Designing a minibinder against an AraC family regulator

The site on this target, an AraC family transcriptional regulator from Eubacteriales, poses a problem of competition with water. It is built mostly from strands, with acidic and basic side chains scattered among the nonpolar ones. A binder has to cover that mixed surface while giving new partners to the polar groups it buries.

The target sequence, which may be one domain of the protein: MMFKGIGRTFSTENDQQYETIGAFWDELAAKYGRANLQGLGYGWTNRSIEYVIGLIDGEIDGADRTVELPDTGWVTVRGKTADLGKIYEKIYQEGRLSNEIERFTDSGDCEIMYRR

The starting design, an 82-residue minibinder: MTAYEAALRLLDFAERSYAEYRDDPEFRRFIRRARREVERQEEAGVLRPIEVRYRSRDGRLTLVFRLSEDGTAVLDARRRDD

In silico complex, binder last:
């Protein structure tokens, strides 16, 4: 499956990516509606993450990055956005991720798809 | 789909999406070089980083193809204004 969107590199030092990726989401959500977008995380280093806001098999205006993802191997976890940290803590207890795809609703629900 | 298959599909996408540059020999070399590197790694059974770049003569398009050790294939495309 092909994910297309606007991509940025974020520092993970001092866990700052949660704030800075959040600001990136707010910017694009204001234009397109948060529920109409997906977020793709990949390419972790010890100091950074790549993050793309966009669509699977679709495209938003200004898309500058395309990522080809496997069609299989995905695990889906659903929960509340307020619990996102706890969700990821449990996921990371089982090992590293290759990719994650995040979806958020206006009602405070989230869906995390990930593969190792 | 394997990492190699994903990378080759992304290169097919790049060739279609930027077909207006197909008459530039450097664009054709970019596609060919990237494709050959993926195929070489597949034959050897290794997965190592790849990065191949293209910049159009007028500077209006920059493409970067990457394959990561985790098998993620990425195409970055930067366009410049008139």
């Amino acid at each position: 499956m092909m994910f297309k969107g606007i991509g940025r590199t974020f520092s993970t030092e001092n866990d700052q990516q949660y704030e800075t990726i959040g600001a990136f989401w707010d910017e694009l959500a204001a234009k397109y509606g948060r529920a109409n977008l997906q977020g793709l995380g990949y390419g972790w280093t010890n100091r950074s993450i790549e993050y793309v806001i966009g669509l699977i098999d679709g495209e938003i205006d200004g898309a500058d990055r395309t990522v080809e993802l496997p069609d299989t191997g995905w695990v889906t976890v659903r929960g509340k956005t307020a619990d996102l940290g706890k969700i990821y803590e449990k996921i990371y207890q089982e090992g590293r991720l290759s990719n994650e795809i995040e979806r958020f609703t206006d009602s405070g629900d989230c869906e995390i798809m990930y593969r190792r | 789909m394997t990492a190699y298959e994903a990378a080759l599909r992304l290169l097919d996408f790049a060739e279609r999406s930027y077909a207006e540059y197909r008459d530039d020999p450097e664009f054709r070399r970019f596609i060919r070089r990237a494709r050959r590197e993926v195929e070489r790694q597949e034959e050897a059974g290794v997965l190592r980083p790849i990065e191949v770049r293209y910049r159009s003569r007028d500077g209006r398009l920059t493409l970067v193809f990457r394959l990561s050790e985790d098998g993620t294939a990425v195409l970055d495309a930067r366009r410049r204004d008139d």

At the start, the binder's third strand pairs with the target's strand from Asp64 to Glu68, and its first helix rests alongside. Each mutant is made from the best design so far and compared with it. All structures and binding outcomes here are computed, and none has been checked by experiment.

1. Leucine in place of the binder's Ala73, scored against the target, gives a predicted loss in affinity. Ala73 sits in the third strand and makes a backbone hydrogen bond with the target's Glu68. The mutant has no reliably modelled position on the target. Leucine has the same backbone groups to offer, so its bulk may be the difficulty.

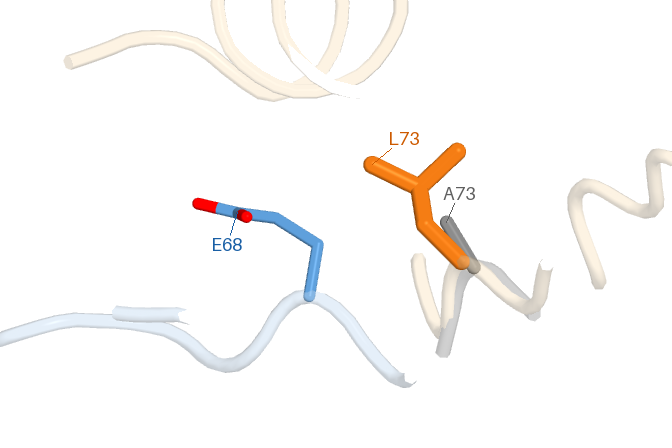
Leucine in place of Ala73 near the target's Glu68, with the old side chain gray, the new one orange and target residues blue. Here and below, any dashes link polar atoms that lie close in one sampled model; the text follows the consensus of the predictions, so the two can differ.

2. When you put leucine in place of Phe13 in the binder's first helix, predicted affinity falls. The phenylalanine ring lies against the target's Met2, Lys4 and Thr66, whereas leucine reaches only Met2. Both are hydrophobic, which suggests that the breadth of the ring matters here.

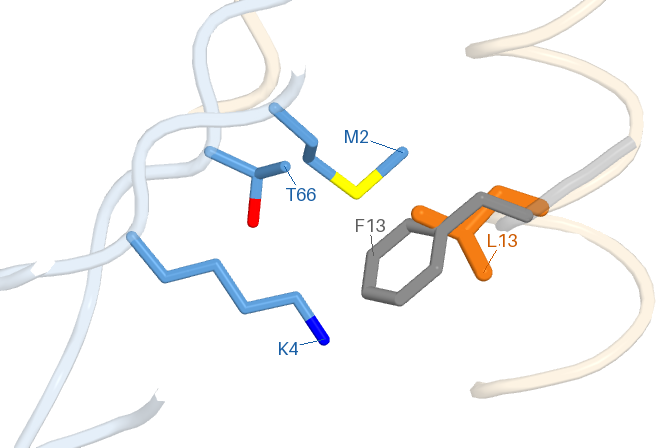
Leucine in place of Phe13, with the target's Met2, Lys4 and Thr66.

3. Scoring arginine in place of the binder's Ala77 suggests better binding. This third-strand position keeps its backbone hydrogen bond to the target's Asp64. Arginine also rests against Asp64, forms a salt bridge with the target's Glu59 and hydrogen-bonds to the backbone of its Ala63. A long, positive side chain plausibly suits this acidic patch, and the replacement is carried forward.

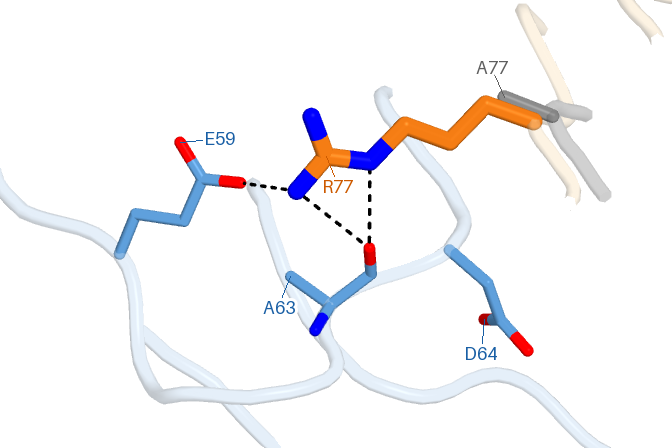
Arginine in place of Ala77, with the target's Glu59, Ala63 and Asp64.

4. With lysine in place of the binder's Leu75, the prediction is a large loss in affinity. Leu75 lies midway along the paired strand, its backbone hydrogen-bonded to the target's Thr66. No dependable complex emerges with lysine, perhaps because a charge is poorly accommodated in this part of the binder.

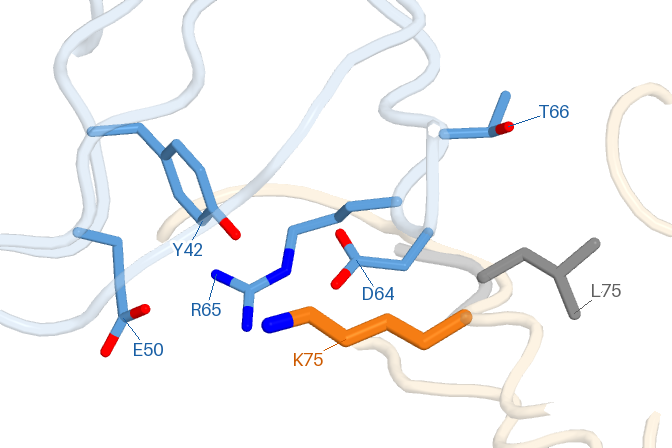
Lysine in place of Leu75, overlaid on the earlier design's pose, with the target's Tyr42, Glu50, Asp64, Arg65 and Thr66.

5. Put tyrosine in place of Arg9 in the binder's first helix, and predicted affinity drops. Arginine forms a salt bridge with the target's Glu68; tyrosine instead leans on Glu68 and the target's Met2. The binder's Asp76 also ends up near the target's Asp64, bringing negative charges together. The new packing apparently fails to repay these electrostatic costs.

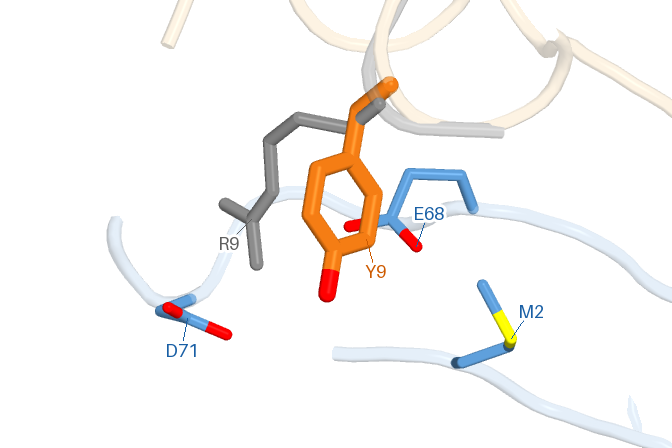
Tyrosine in place of Arg9, with the target's Met2, Glu68 and Asp71.

6. Scoring arginine in place of the binder's Thr72 suggests essentially unchanged binding. Threonine, early in the third strand, touches the target's Tyr42, and arginine extends that contact to the target's Val67. Elsewhere, the binder's Arg9 loses its salt bridge and its Asp76 stops packing against the target's Arg65. Gains and losses may cancel, and threonine stays.

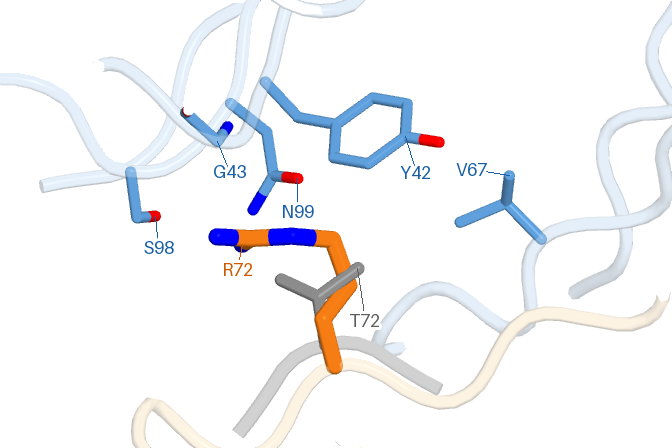
Arginine in place of Thr72, with the target's Tyr42, Gly43, Val67, Ser98 and Asn99.

7. Asparagine in place of the binder's Leu75 brings a large predicted loss in affinity. The backbone hydrogen bond to the target's Thr66 survives, so the contacts do not explain the result. Since lysine also fares badly here, leucine's nonpolar side chain may help hold the binder's own strand in shape.

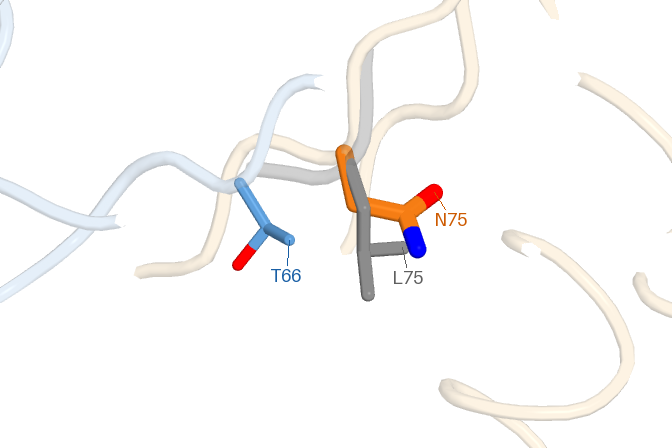
Asparagine in place of Leu75, with the target's Thr66.

8. When you put glutamate in place of the binder's Phe13, modelled affinity falls. Like leucine, glutamate keeps the contact with the target's Met2 but gives up Lys4 and Thr66. With chemically different replacements losing the same contacts, the missing ring is the likely common cause.

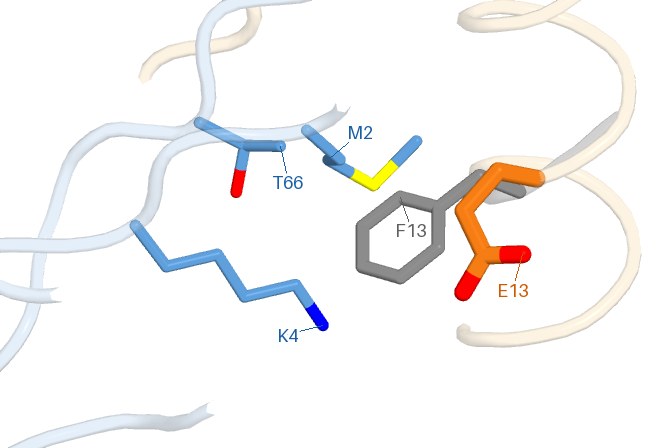
Glutamate in place of Phe13, with the target's Met2, Lys4 and Thr66.

9. This mutant of the binder has glutamate in place of Phe13, leucine in place of Glu37, serine in place of Thr62 and valine in place of Arg77. Scoring suggests much poorer binding. Glu13 now forms a salt bridge with the target's Lys4 and touches Met2, but still misses Thr66. Val77 retains only the backbone hydrogen bond to the target's Asp64. Positions 37, in the second helix, and 62, in the second strand, make no lasting target contact before or after. Glu13 is unfavorable alone, but the other replacements' shares cannot be separated.

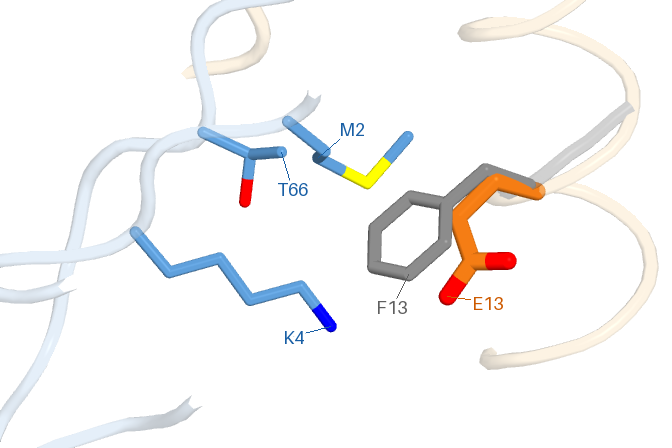
Glutamate in place of Phe13, with the target's Met2, Lys4 and Thr66.

10. Here the binder takes valine in place of Leu10, glutamate in place of Asp70, valine in place of Ala73 and phenylalanine in place of Arg77, for a large predicted loss in affinity. Previously, Leu10 in the first helix rested on the target's Thr66, Asp70 in a loop grazed the target's Gly43, and Ala73 and Arg77 joined in the strand pairing. The mutant cannot be placed with confidence. Crowding at position 73 would fit the earlier leucine result, but any of the replacements could contribute.

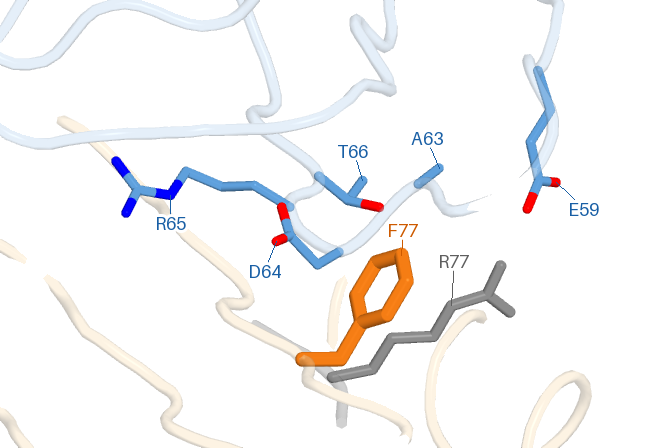
Phenylalanine in place of Arg77, with the target's Glu59, Ala63, Asp64, Arg65 and Thr66.

11. Put tyrosine in place of Ser68 in the binder's second strand, and predicted affinity rises sharply. Serine has no consistent target contact, while tyrosine lies against the target's Tyr42 and Gly43. A broad ring probably suits an aromatic neighbor and the open space beside a glycine. The binder's Asp70 now touches the target's Ser98 and makes a backbone hydrogen bond to Arg115, and the binder's Leu10 reaches the target's Glu68. The Arg9 salt bridge is lost, as is packing by the binder's Val74 and Asp76 on the target's Arg65. Tyr68 joins Arg77 in the best design so far.

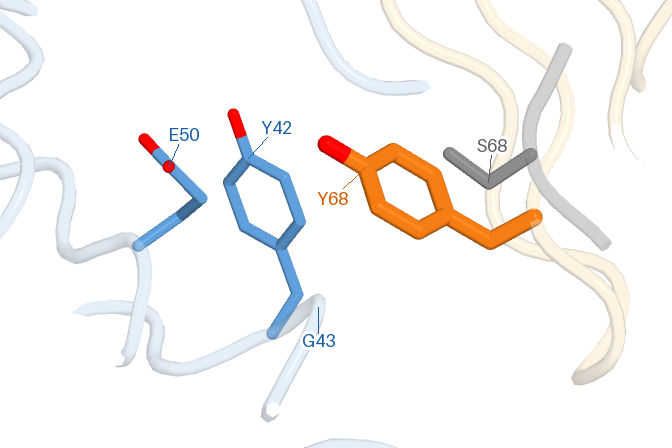
Tyrosine in place of Ser68, with the target's Tyr42, Gly43 and Glu50.

12. Scoring glutamate in place of the binder's Thr72 suggests much poorer binding. Threonine by now contacts the target's Tyr42 and Leu69 and hydrogen-bonds to Asn99. Glutamate keeps Tyr42 and that bond, packs against Asn99 and adds a hydrogen bond to the target's Gly43 backbone, but loses Leu69. The binder's Val74 regains the target's Arg65, its Leu10 leaves Glu68, and its Asp76 approaches the like-charged Asp64. Arginine was tolerated here in an earlier design, so the cost may lie in partly burying a negative charge.

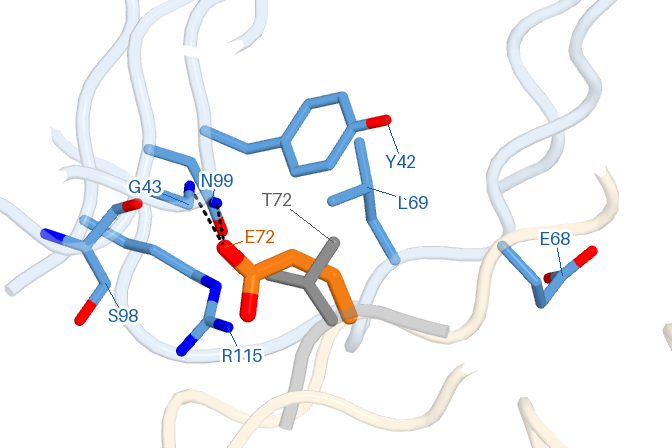
Glutamate in place of Thr72, with the target's Tyr42, Gly43, Glu68, Leu69, Ser98, Asn99 and Arg115.

13. The binder next receives arginine in place of Ser17, glutamate in place of Arg33, threonine in place of Asp76 and glutamate in place of Arg77. The prediction is a gain in affinity. Helix positions 17 and 33 have no stable target contact either way. Thr76 gives up aspartate's salt bridge with the target's Arg65 and only brushes Asp64 and Arg65. Arg77 already lacks its bridge to the target's Glu59, and Glu77 loses the Ala63 hydrogen bond while keeping the backbone bond and packing with Asp64. These contacts offer no clear reason for the gain, and no single replacement can be credited. All four are carried forward.

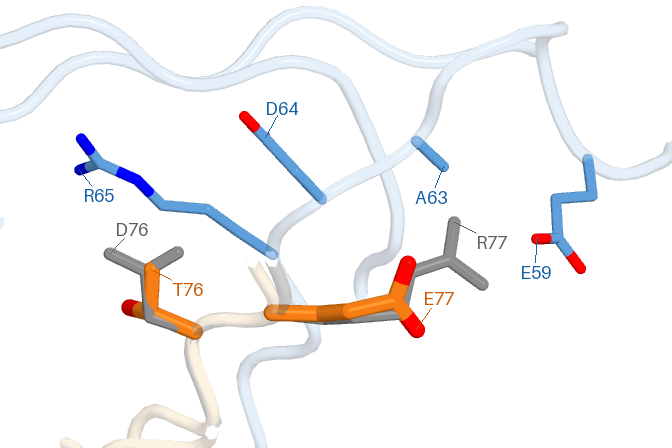
Glutamate in place of Arg77 and threonine in place of Asp76, with the target's Glu59, Ala63, Asp64 and Arg65.

14. When you give the binder arginine in place of Leu10, methionine in place of Val74, aspartate in place of Leu75 and asparagine in place of Thr76, predicted affinity falls steeply. No trustworthy arrangement emerges. The replacements affect Leu10's contact with the target's Thr66, Val74's with Tyr42 and Val67, and the middle of the paired strand. Asp75 is a reasonable suspect given the other polar residues tried there, although it is not tested alone.

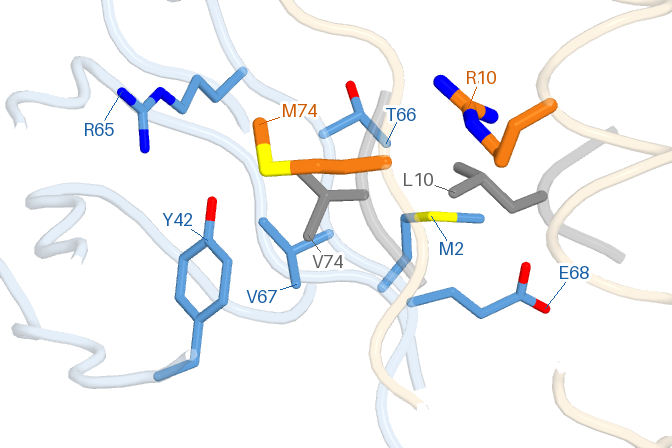
Methionine in place of Val74 and arginine in place of Leu10, with the target's Met2, Tyr42, Arg65, Thr66, Val67 and Glu68.

15. Scoring the binder with isoleucine in place of Met1, glutamate in place of Asp70, isoleucine in place of Val74 and glutamate in place of Leu75 suggests much poorer binding. Beforehand, the binder's Met1 rests on the target's Glu68 and Asp71, with a backbone hydrogen bond to the latter, and its Asp70 forms a salt bridge with the target's Arg115. Afterward, the binder's placement is too uncertain to read contacts. The first three replacements are conservative, so suspicion again falls on a charge at position 75, without proof.

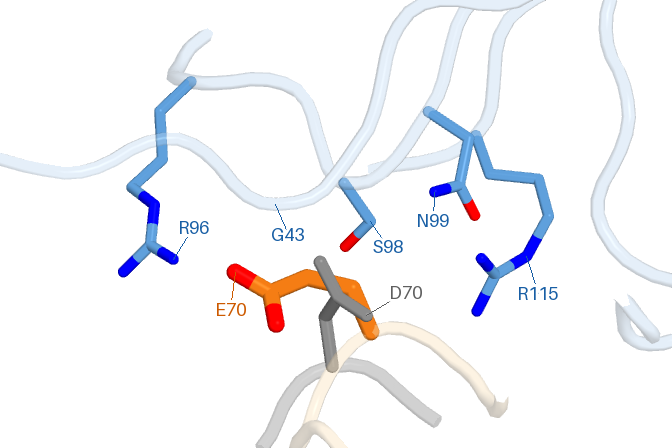
Glutamate in place of Asp70, with the target's Gly43, Arg96, Ser98, Asn99 and Arg115.

16. Valine in place of the binder's Glu77, scored against the target, gives no appreciable change in predicted affinity. Both residues pack against the target's Asp64 and hydrogen-bond to its backbone, and the binder's Thr76 now settles against the target's Arg65. In this design, a negative charge at position 77 seems dispensable. Glutamate stays.

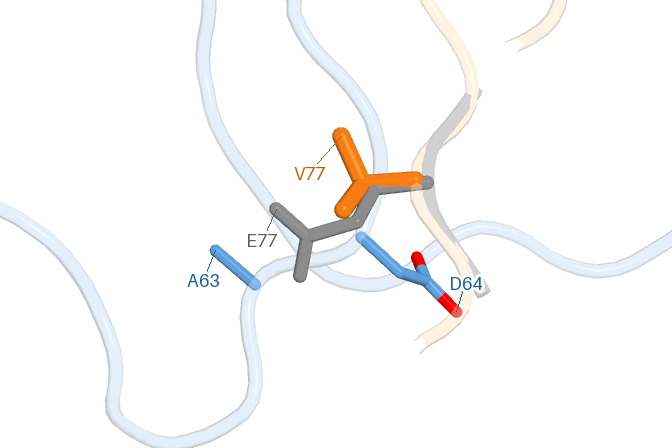
Valine in place of Glu77, with the target's Ala63 and Asp64.

17. When you put tyrosine in place of Met1, proline in place of Ala3, isoleucine in place of Tyr68 and alanine in place of Val74 in the binder, predicted affinity falls. Tyr1 only skims the target's Glu68 and Asp71, losing the backbone bond, and Pro3 loses alanine's faint touch on the target's Pro70. Ile68 still covers the target's Tyr42 and Gly43, while Ala74 keeps Tyr42 but misses Val67. The binder's Arg17 gains a salt bridge with the target's Glu59, and its Thr76 a hydrogen bond to Arg65. However, its Asp70 loses the backbone bond to the target's Arg115, and its Thr72 leaves Leu69. Thinner packing may outweigh the new polar contacts, though no replacement is isolated.

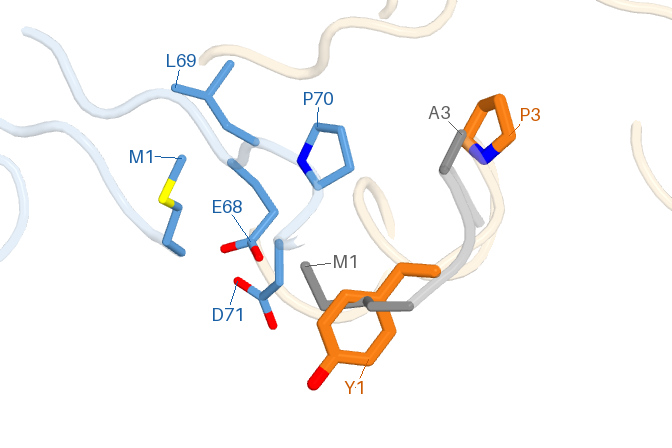
Tyrosine in place of Met1 and proline in place of Ala3, with the target's Met1, Glu68, Leu69, Pro70 and Asp71.

The best design overall is mutant 13, which differs from the start in carrying Arg17, Glu33, Tyr68, Thr76 and Glu77. Its interface is modelled with confidence, and it is predicted to bind far better than the starting design.

Its sequence: MTAYEAALRLLDFAERRYAEYRDDPEFRRFIREARREVERQEEAGVLRPIEVRYRSRDGRLTLVFRLYEDGTAVLTERRRDD

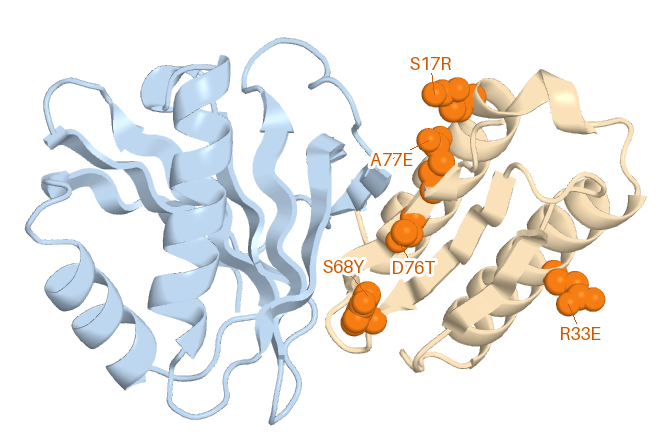
The whole final complex, with the target pale blue, the binder pale orange and side chains that differ from the start as orange spheres.

The predictions favor a binder that pairs its positions 73, 75 and 77 with the backbone of the target's Glu68, Thr66 and Asp64. Along that binder strand, they prefer a small residue at 73 and leucine at 75, with Val74 covering the target's Tyr42 and Val67. Position 77 is more permissive: arginine improves on alanine early on, and glutamate and valine are later comparable.

Around the strand, the predictions favor aromatic side chains at binder position 13, over the target's Met2, Lys4 and Thr66, and at binder position 68, over Tyr42 and Gly43. The binder's Met1, Ala6, Leu10, Asp70 and Thr72 complete the modelled interface, with Asp70 meeting the target's Arg115 and Thr72 its Asn99. The changes they disfavor are bulk at 73, polar or charged residues at 75, glutamate at 72, tyrosine at 9 and loss of the ring at 13.